# Redesigning a minibinder against a GCN5-related N-acetyltransferase

The surface covered by this binder ran from an exposed helix and the loop preceding it across to several strands of the target, a GCN5-related N-acetyltransferase from Halobacteriales. The binder had 89 residues and made contact mainly through helices 1 and 4 and its C-terminal tail.

Target sequence: MPSIRRATEADAKPILDLRCASIRAFGTERYHEEQVERWAAHPFGSAPYLESIRNESESVAVAEGNGELAGFGRVELDTGVVSAVYVHPDYARNGVGSALLSHLESVARDAGVDSLTLHASLNAVPFYEEHGYERVSTVTHEVTGGVELACVEMRRDISVE

Starting binder: SKEEREKFRKFFVLLLSEFVDGYDKNPEGFNDLPKDTQKKLKEYIKAFKPYEAAGGTNEEVLSFDELKEIYEFVKAIIKEHMKKMGFLF

Predicted structure:
């Protein structure tokens, strides 16, 4: 099982690469090729992750195994939003996503967050349902180039553990 | 303080270097930005590149306040982009 740790600035480029690999490997299950490519697009490079890693209102975590990143996750502590849980395709179905989500929930709970929301891609909805998240509504996300993805807003009360 | 300023400078240079690298590799990826934002971004990138090439410390090329101005402009672009895309997953 890969270990979970806080991201550092050195992780920003590996996180970018991991995100792209994850989206391209799993997104095609529910989305068209153009949607997947526009979702995976990174016009700002790793700069957004550098900002998130330094920002005290957010927490970024990585799962590391065999000297490589197996996944990463991101939570915005001010708003109670999980904004990323991505698993590298080589580590799929090895509990990495569950471990990342559990860690993000723990960090958020320690920061006084009572509930988490997220917008799940269609391929990820079953994963979040298995982890106690409930569907709230269907939402549409705009990705690069004005292309839209149908997603599901989901929520979990985390104050009770 | 001088120590706090130096920590911020190093971070601004790191973040701007990564952002500019992304821009240079795919400038078309920035076409969704408003036209006046694109124009100002090009001006800021043009100002930042000599500063980075000189080692990212020469205040005669860019003062700390000018560097911070570029960083804050880029930070706003990043935040708006991340807000617009939401939390995909």
């Amino acid at each position: 099982m890969p270990s979970i740790r806080r991201a550092t600035e050195a992780d920003a480029k590996p996180i970018l690469d991991l995100r792209c690999a994850s989206i391209r490997a799993f997104g095609t299950e529910r989305y068209h090729e153009e949607q997947v490519e526009r979702w995976a697009a990174h016009p700002f490079g790793s700069a957004p992750y550098l900002e998130s890693i330094r920002n005290e209102s957010e927490s970024v975590a990585v799962a590391e195994g065999n000297g490589e990143l197996a996944g990463f996750g991101r939570v915005e502590l001010d708003t109670g939003v999980v904004s990323a849980v991505y698993v590298h395709p080589d580590y799929a179905r090895n509990g990495v996503g569950s471990a990342l989500l559990s860690h993000l929930e723990s960090v958020a709970r320690d920061a006084g967050v009572d509930s988490l929301t997220l917008h799940a891609s269609l391929n990820a909805v079953p994963f979040y349902e298995e982890h106690g998240y409930e569907r709230v509504s269907t939402v549409t996300h705009e990705v690069t180039g004005g292309v839209e993805l149908a997603c599901v807003e989901m929520r979990r009360d985390i104050s009770v553990e | 303080s001088k120590e706090e300023r130096e920590k911020f400078r190093k971070f601004f240079v790191l973040l701007l270097s990564e952002f500019v690298d992304g821009y240079d590799k795919n400038p078309e990826g920035f076409n969704d930005l408003p036209k006046d934002t694109q124009k100002k971004l090009k001006e800021y990138i043009k100002a930042f590149k000599p500063y980075e090439a000189a080692g990212g410390t020469n205040e005669e090329v860019l003062s700390f306040d000018e560097l911070k101005e570029i960083y804050e402009f880029v930070k706003a672009i990043i935040k708006e982009h991340m807000k617009k895309m939401g939390f995909l997953f």

All structures and outcomes were computed, not measured, with each effect judged by comparing predicted interfaces. Each design was built on and compared with the best one so far, called the working design.

## Design 1: F11K, P50A and F87I

Binder F11, in helix 1, rested against target L50 and R54. Binder P50 had no steady contact, and tail residue F87 met target V81 and H119. The predicted outcome was a loss of binding, so the starting design was kept.

K11 held target R54 but lost L50, while I87 settled near target W39, H141 and L149. Losing hydrophobic cover at position 11 may have hurt, though the tail also rearranged.

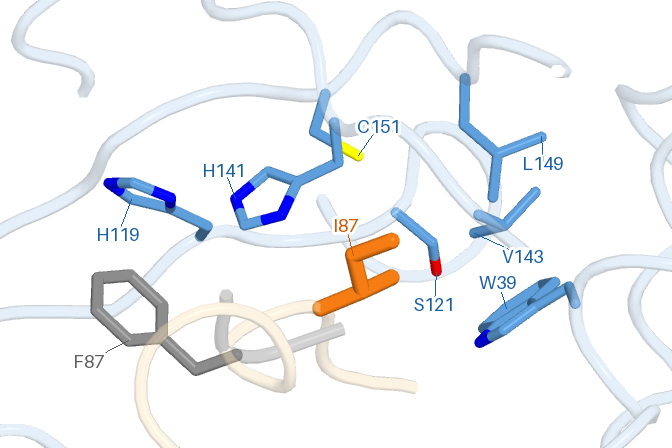
F87I, with the old side chain gray, the new one orange, and target residues including W39, H119 and H141 blue. The close-ups each come from a single predicted structure, whose polar contacts are dashed; only those that persist from model to model count as bonds in the text.

## Design 2: F8E and M82R

Binder F8 had no steady partner, and M82, in helix 4, leaned on target P48. When these replacements were introduced, predicted binding improved, and this became the working design.

E8 formed a salt bridge with target R54. R82 hydrogen-bonded to target S52 and paired with target E58 and E76, despite the target's positive R74 nearby. Matching surface charges probably helped, but neither replacement was tested alone.

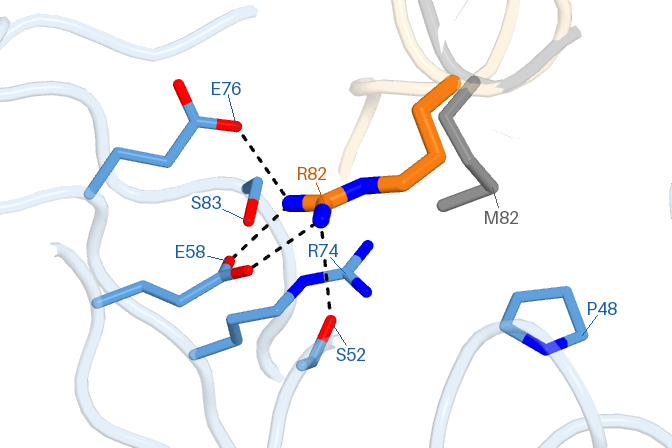
M82R among target P48, S52, E58, R74 and E76.

## Design 3: K75R and H81Y

In binder helix 4, K75 lay against target E51 and H81 against target F44. The variant kept about the same predicted affinity and was not adopted.

R75 made a salt bridge with target E51, and Y81 stayed on target F44. Both replacements preserved the basic chemistry, a positive charge and a ring, which may explain the small difference.

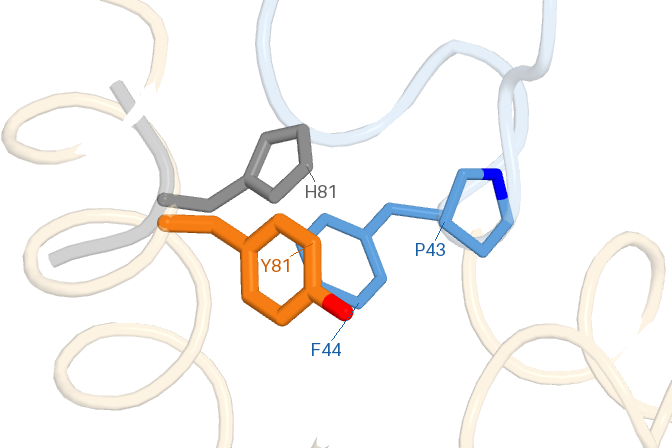
H81Y beside target P43 and F44.

## Design 4: F11I, E18P and R82N

Binder F11 touched target E9, L50 and R54. Further along helix 1, E18 bonded to target K13 and S46, while binder R82 engaged target S52, E58 and E76. With these replacements, what we saw was far looser predicted binding, and they were dropped.

I11 kept only a backbone hydrogen bond with target R54, P18 merely rested on target A47, and N82 hardly reached anything. Several salt bridges disappeared together, and proline may also have distorted the helix.

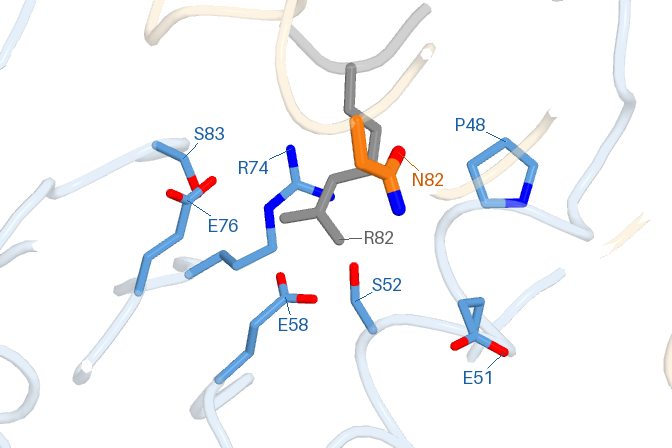
R82N with target S52, E58, R74 and E76.

## Design 5: F11L, L15M and L88F

Binder F11 and L15 shared target L50, with L15 also meeting target A47 and E51. Tail residue L88 lay against target V82, S83 and L118. The combination seemed to diminish predicted affinity greatly and was discarded.

F88 largely retained the leucine's contacts, but neither L11 nor M15 reached target L50, and binder E8 lost its salt bridge. That suggested the damage lay in helix 1.

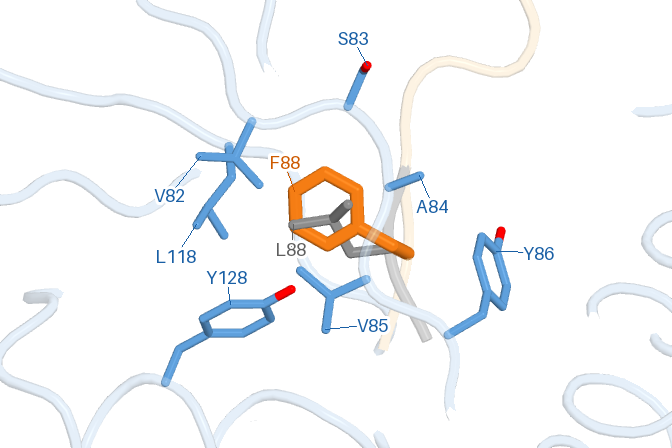
L88F near target V82, S83, A84 and L118.

## Design 6: F11N and M85I

Binder F11 spanned target E9, L50 and R54, while M85, late in helix 4, touched target V143. Relative to the working design, the pair was predicted to be detrimental to binding and was not kept.

I85 stayed on target V143 and added a backbone hydrogen bond with H141. N11 contacted only target R54, and binder E8 and Y71 lost their polar links. Asparagine was probably too small and polar to replace the ring.

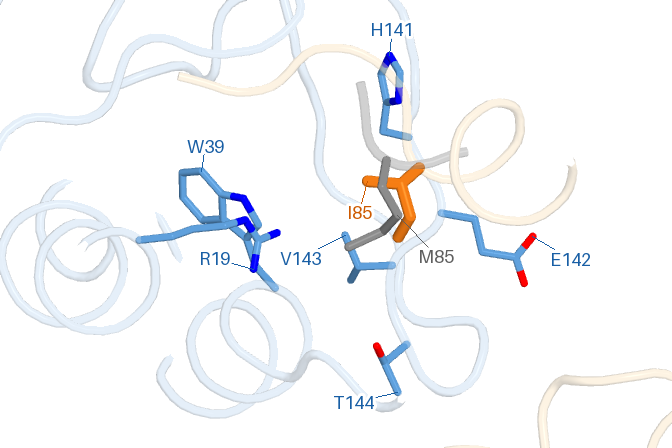
M85I beside target H141, E142 and V143.

## Design 7: F11Y and F89R

Binder F11 covered target E9, L50 and R54. The terminal F89 lay on target Y86, with backbone bonds to target V85 and S121. The computed outcome was no real change in binding, so the working design stood.

Y11 preserved the ring's contacts and added hydrogen bonds to target E51 and the backbone of L50 and E51. R89 moved to target H119. Tyrosine apparently fitted, though a gain at one site could have masked a loss at the other.

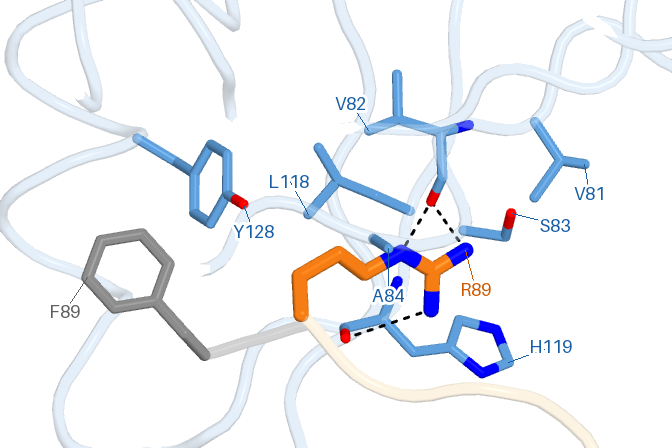
F89R with target A84, L118, H119 and Y128.

## Design 8: F11H and R82D

Binder F11 sat over target L50, and binder R82 paired with target E58 and E76. When both were replaced, modelled binding declined sharply, and neither replacement was kept.

H11 hydrogen-bonded to target E51 but left L50, as did binder L15. D82 paired with target R74, yet sat close to the negative E76. Charge repulsion and poorer packing probably both contributed.

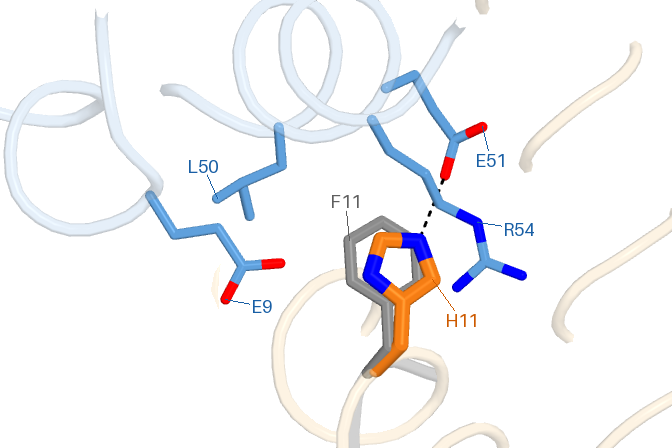
F11H among target E9, L50, E51 and R54.

## Design 9: R82T and F87W

Binder R82 held target S52, E58 and E76, while F87 in the tail touched target H119, H141 and V143. This variant roughly kept its predicted affinity and was set aside.

T82 only grazed target P48 and R74, whereas W87 spread across target V81, T117, L118, H119 and H141. Either the larger ring compensated, or the arginine's salt bridges mattered less than they appeared to.

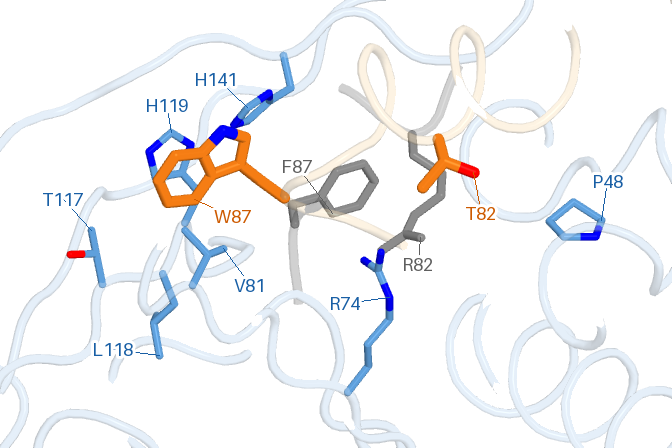
F87W and R82T with target P48, R74, V81, H119 and H141.

## Design 10: L14T and G29S

Binder L14, in helix 1, touched target E9 and L50, and G29, in helix 2, just brushed target P43. With these replacements, what we saw was steady predicted binding, and the working design stayed.

T14 still met target L50, and S29 remained marginal. Both positions seemed tolerant of a small polar side chain.

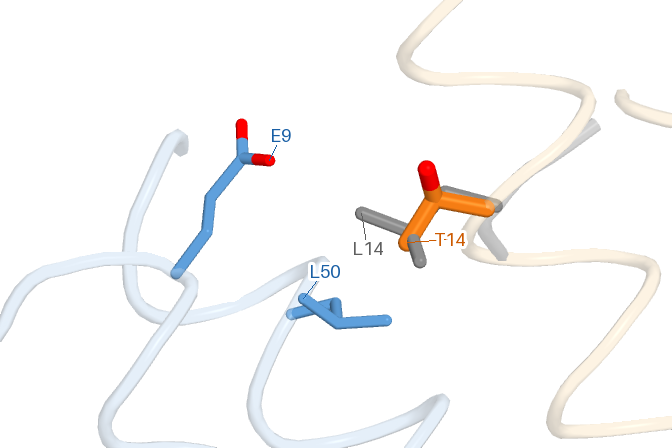
L14T beside target E9 and L50.

## Design 11: L15Y and F19Q

In binder helix 1, L15 contacted target A47, L50 and E51, and F19 covered target F44 and A47. The replacements seemed to diminish predicted affinity and were dropped.

Y15 retained only target A47, and Q19 scarcely touched either former partner. This nonpolar patch probably suited the original hydrophobic pair better than a bulkier ring and an amide.

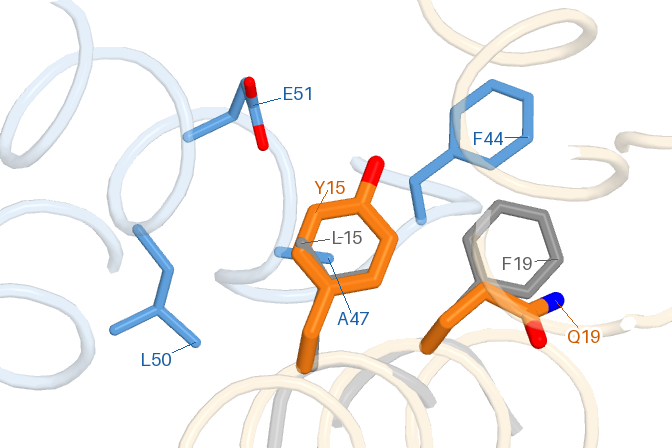
L15Y and F19Q against target F44, A47, L50 and E51.

## Design 12: F11Y, K75R and R82Q

Binder F11 lay on target E9, L50 and R54, K75 on target E51, and R82 between target S52, E58 and E76. The set was predicted to be neutral for binding and was not carried forward.

Y11 again added hydrogen bonds without losing packing, and R75 paired with target E51. Q82 gave up the arginine's polar contacts, so gains and losses may have cancelled.

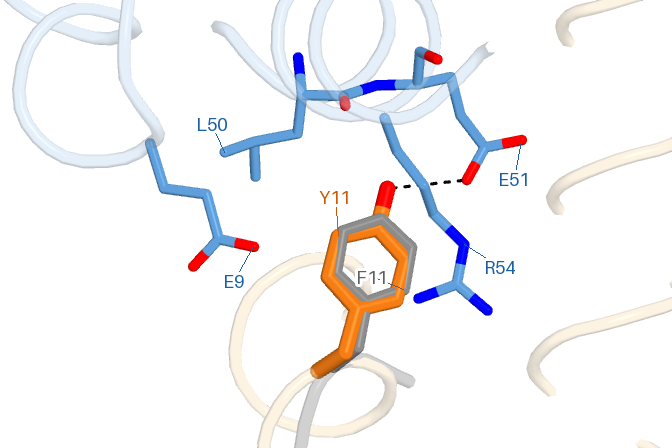
F11Y with target E9, L50, E51 and R54.

## Design 13: E18A, G22L and F30A

Binder E18 bonded to target K13 and S46, G22 skimmed target P43 and G45, and F30, in helix 2, covered target P43 and F44. The predicted outcome was a large loss of binding, and the design was discarded.

L22 lay along the target loop from H42 to G45, but A18 lost the polar bonds and A30 had no steady contact. The added leucine apparently could not make up for two truncated side chains.

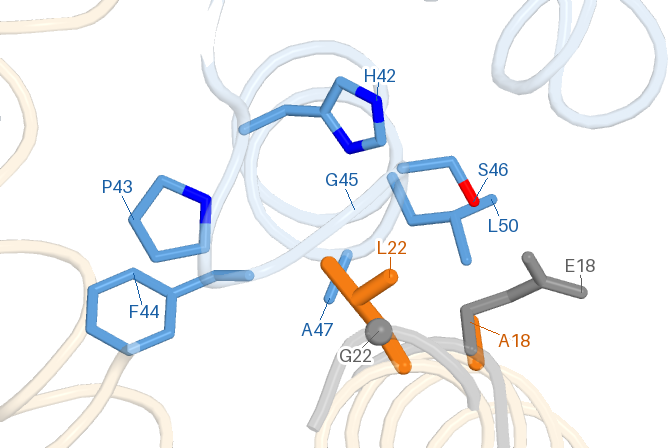
E18A and G22L along target P43, F44, S46 and A47.

## Design 14: F11D, L14I and I77F

Binder F11 and L14 both touched target E9 and L50, while I77, in helix 4, met target F44. When these replacements went in, predicted binding declined, so they were not kept.

F77 stayed on target F44 and I14 on target L50. D11 lost target L50 and brought a negative charge near target E9, a plausible source of the decline.

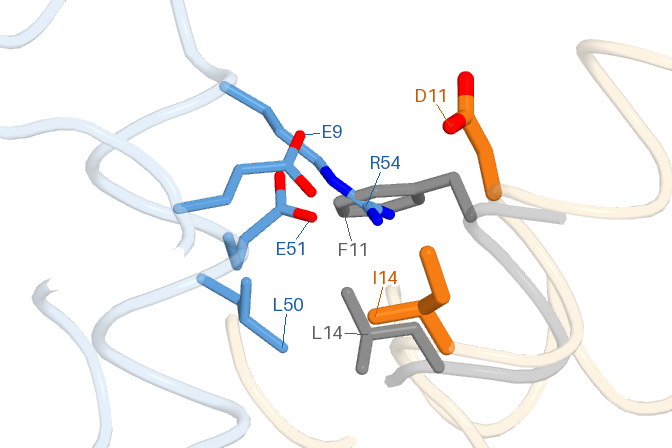
F11D and L14I near target E9, L50 and R54.

## Design 15: G22I, Y71K and I78V

Binder G22 lay at the edge of the target loop. In helix 4, Y71 hydrogen-bonded to target E51 and I78 rested on target A47 and P48. The variant lost a great deal of predicted affinity and was dropped.

The binder could not be placed reliably on the target, so no new contacts were available to explain the result.

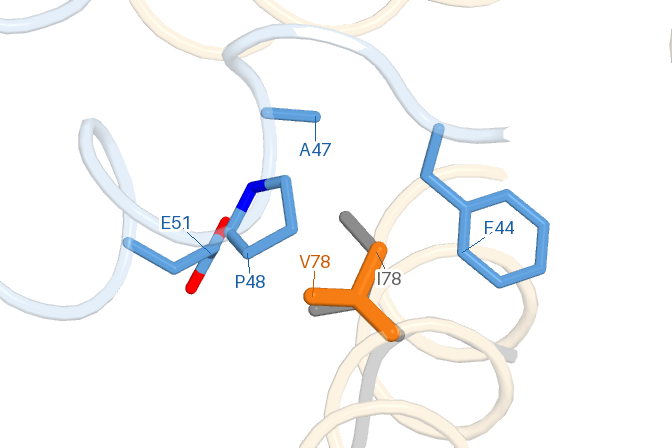
I78V with target F44, A47, P48 and E51.

## Design 16: G22A, F87L and L88D

Binder G22 only skimmed target P43 and G45. In the tail, F87 touched target H119, H141 and V143, while L88 met target V82, S83 and L118 and made backbone bonds to H119 and S121. With these replacements, what we saw was tighter predicted binding, and this became the working design.

The tail rearranged: D88 formed salt bridges with target R19 and R74 and a hydrogen bond with Y49, while binder L87 made only glancing contact. A22 settled against target F44. An acid reaching two arginines was an attractive explanation, but its effect was not isolated.

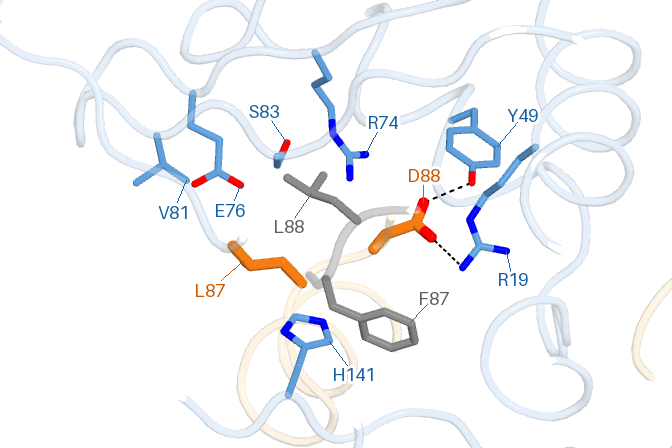
L88D and F87L near target R19, Y49 and R74, with the old binder laid onto the new pose.

## Design 17: F11W, F19Y and I77V

Binder F11 now touched target L50 and R54, and binder F19 and I77 shared target F44. These replacements seemed to diminish predicted affinity severely and were rejected.

All three new side chains kept their predecessors' partners, so their own contacts explained little. Binder L15, however, lost target A47 and L50, perhaps because the larger rings on either side displaced it.

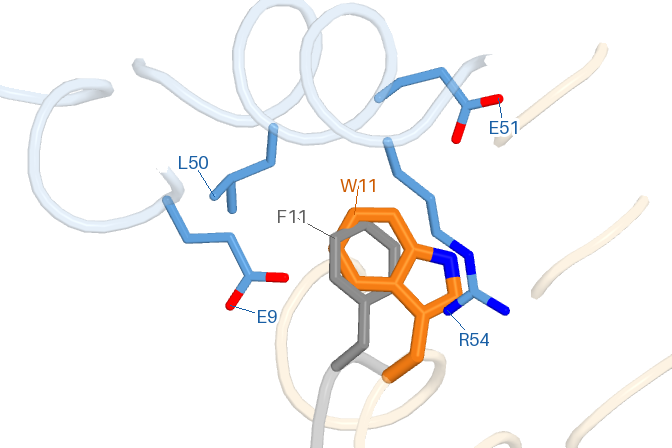
F11W beside target L50, E51 and R54.

## Design 18: F11V and R82Q

Binder F11 covered target L50 and R54, and R82 bonded to target S52, E58 and E76. Relative to the working design, the pair was predicted to be strongly detrimental to binding and was dropped.

Binder V11 and L15 both lost target L50, and Q82 kept only the bond to target S52. Glutamine had been tolerated alongside F11Y and K75R, which pointed toward the missing ring, although the working design had changed since.

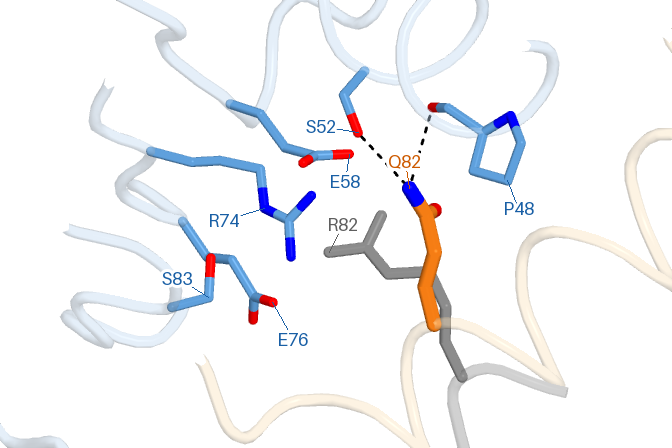
R82Q among target S52, E58, R74 and E76.

## The final design

The best overall was design 16, carrying F8E, G22A, M82R, F87L and L88D. Its predicted binding was far better than the starting design's, and its interface was modelled with confidence.

Final sequence: SKEEREKERKFFVLLLSEFVDAYDKNPEGFNDLPKDTQKKLKEYIKAFKPYEAAGGTNEEVLSFDELKEIYEFVKAIIKEHRKKMGLDF

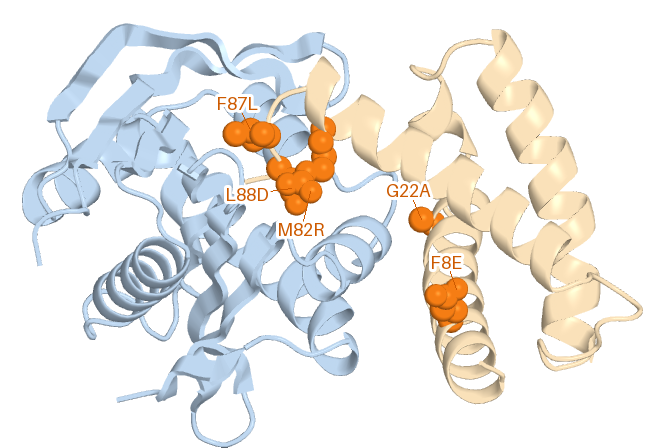
The final complex, with the target pale blue, the binder pale orange, and side chains that differ from the start as orange spheres.

## What this target wants from a binder

The predictions favored a closely fitted hydrophobic face over target F44, A47, P48 and L50, supplied by binder F11, L15, F19, F30, I77 and I78. At position 11, only designs with phenylalanine or tyrosine held up. Alanine fitted at position 22, whereas larger residues there appeared only in much poorer designs.

Around that face, they favored complementary polar groups: binder E18 against target K13, binder Y71 and a positive residue at 75 against target E51, and binder D88 reaching target R19 and R74. Arginine at 82 suited target E58 and E76, although neutral residues were tolerated in some combinations.

They argued against uncovering target L50, placing acids beside target E9 or E76, putting proline in helix 1, and trimming binder E18 and F30 together. Because every design combined replacements, these preferences for individual positions remain inferences.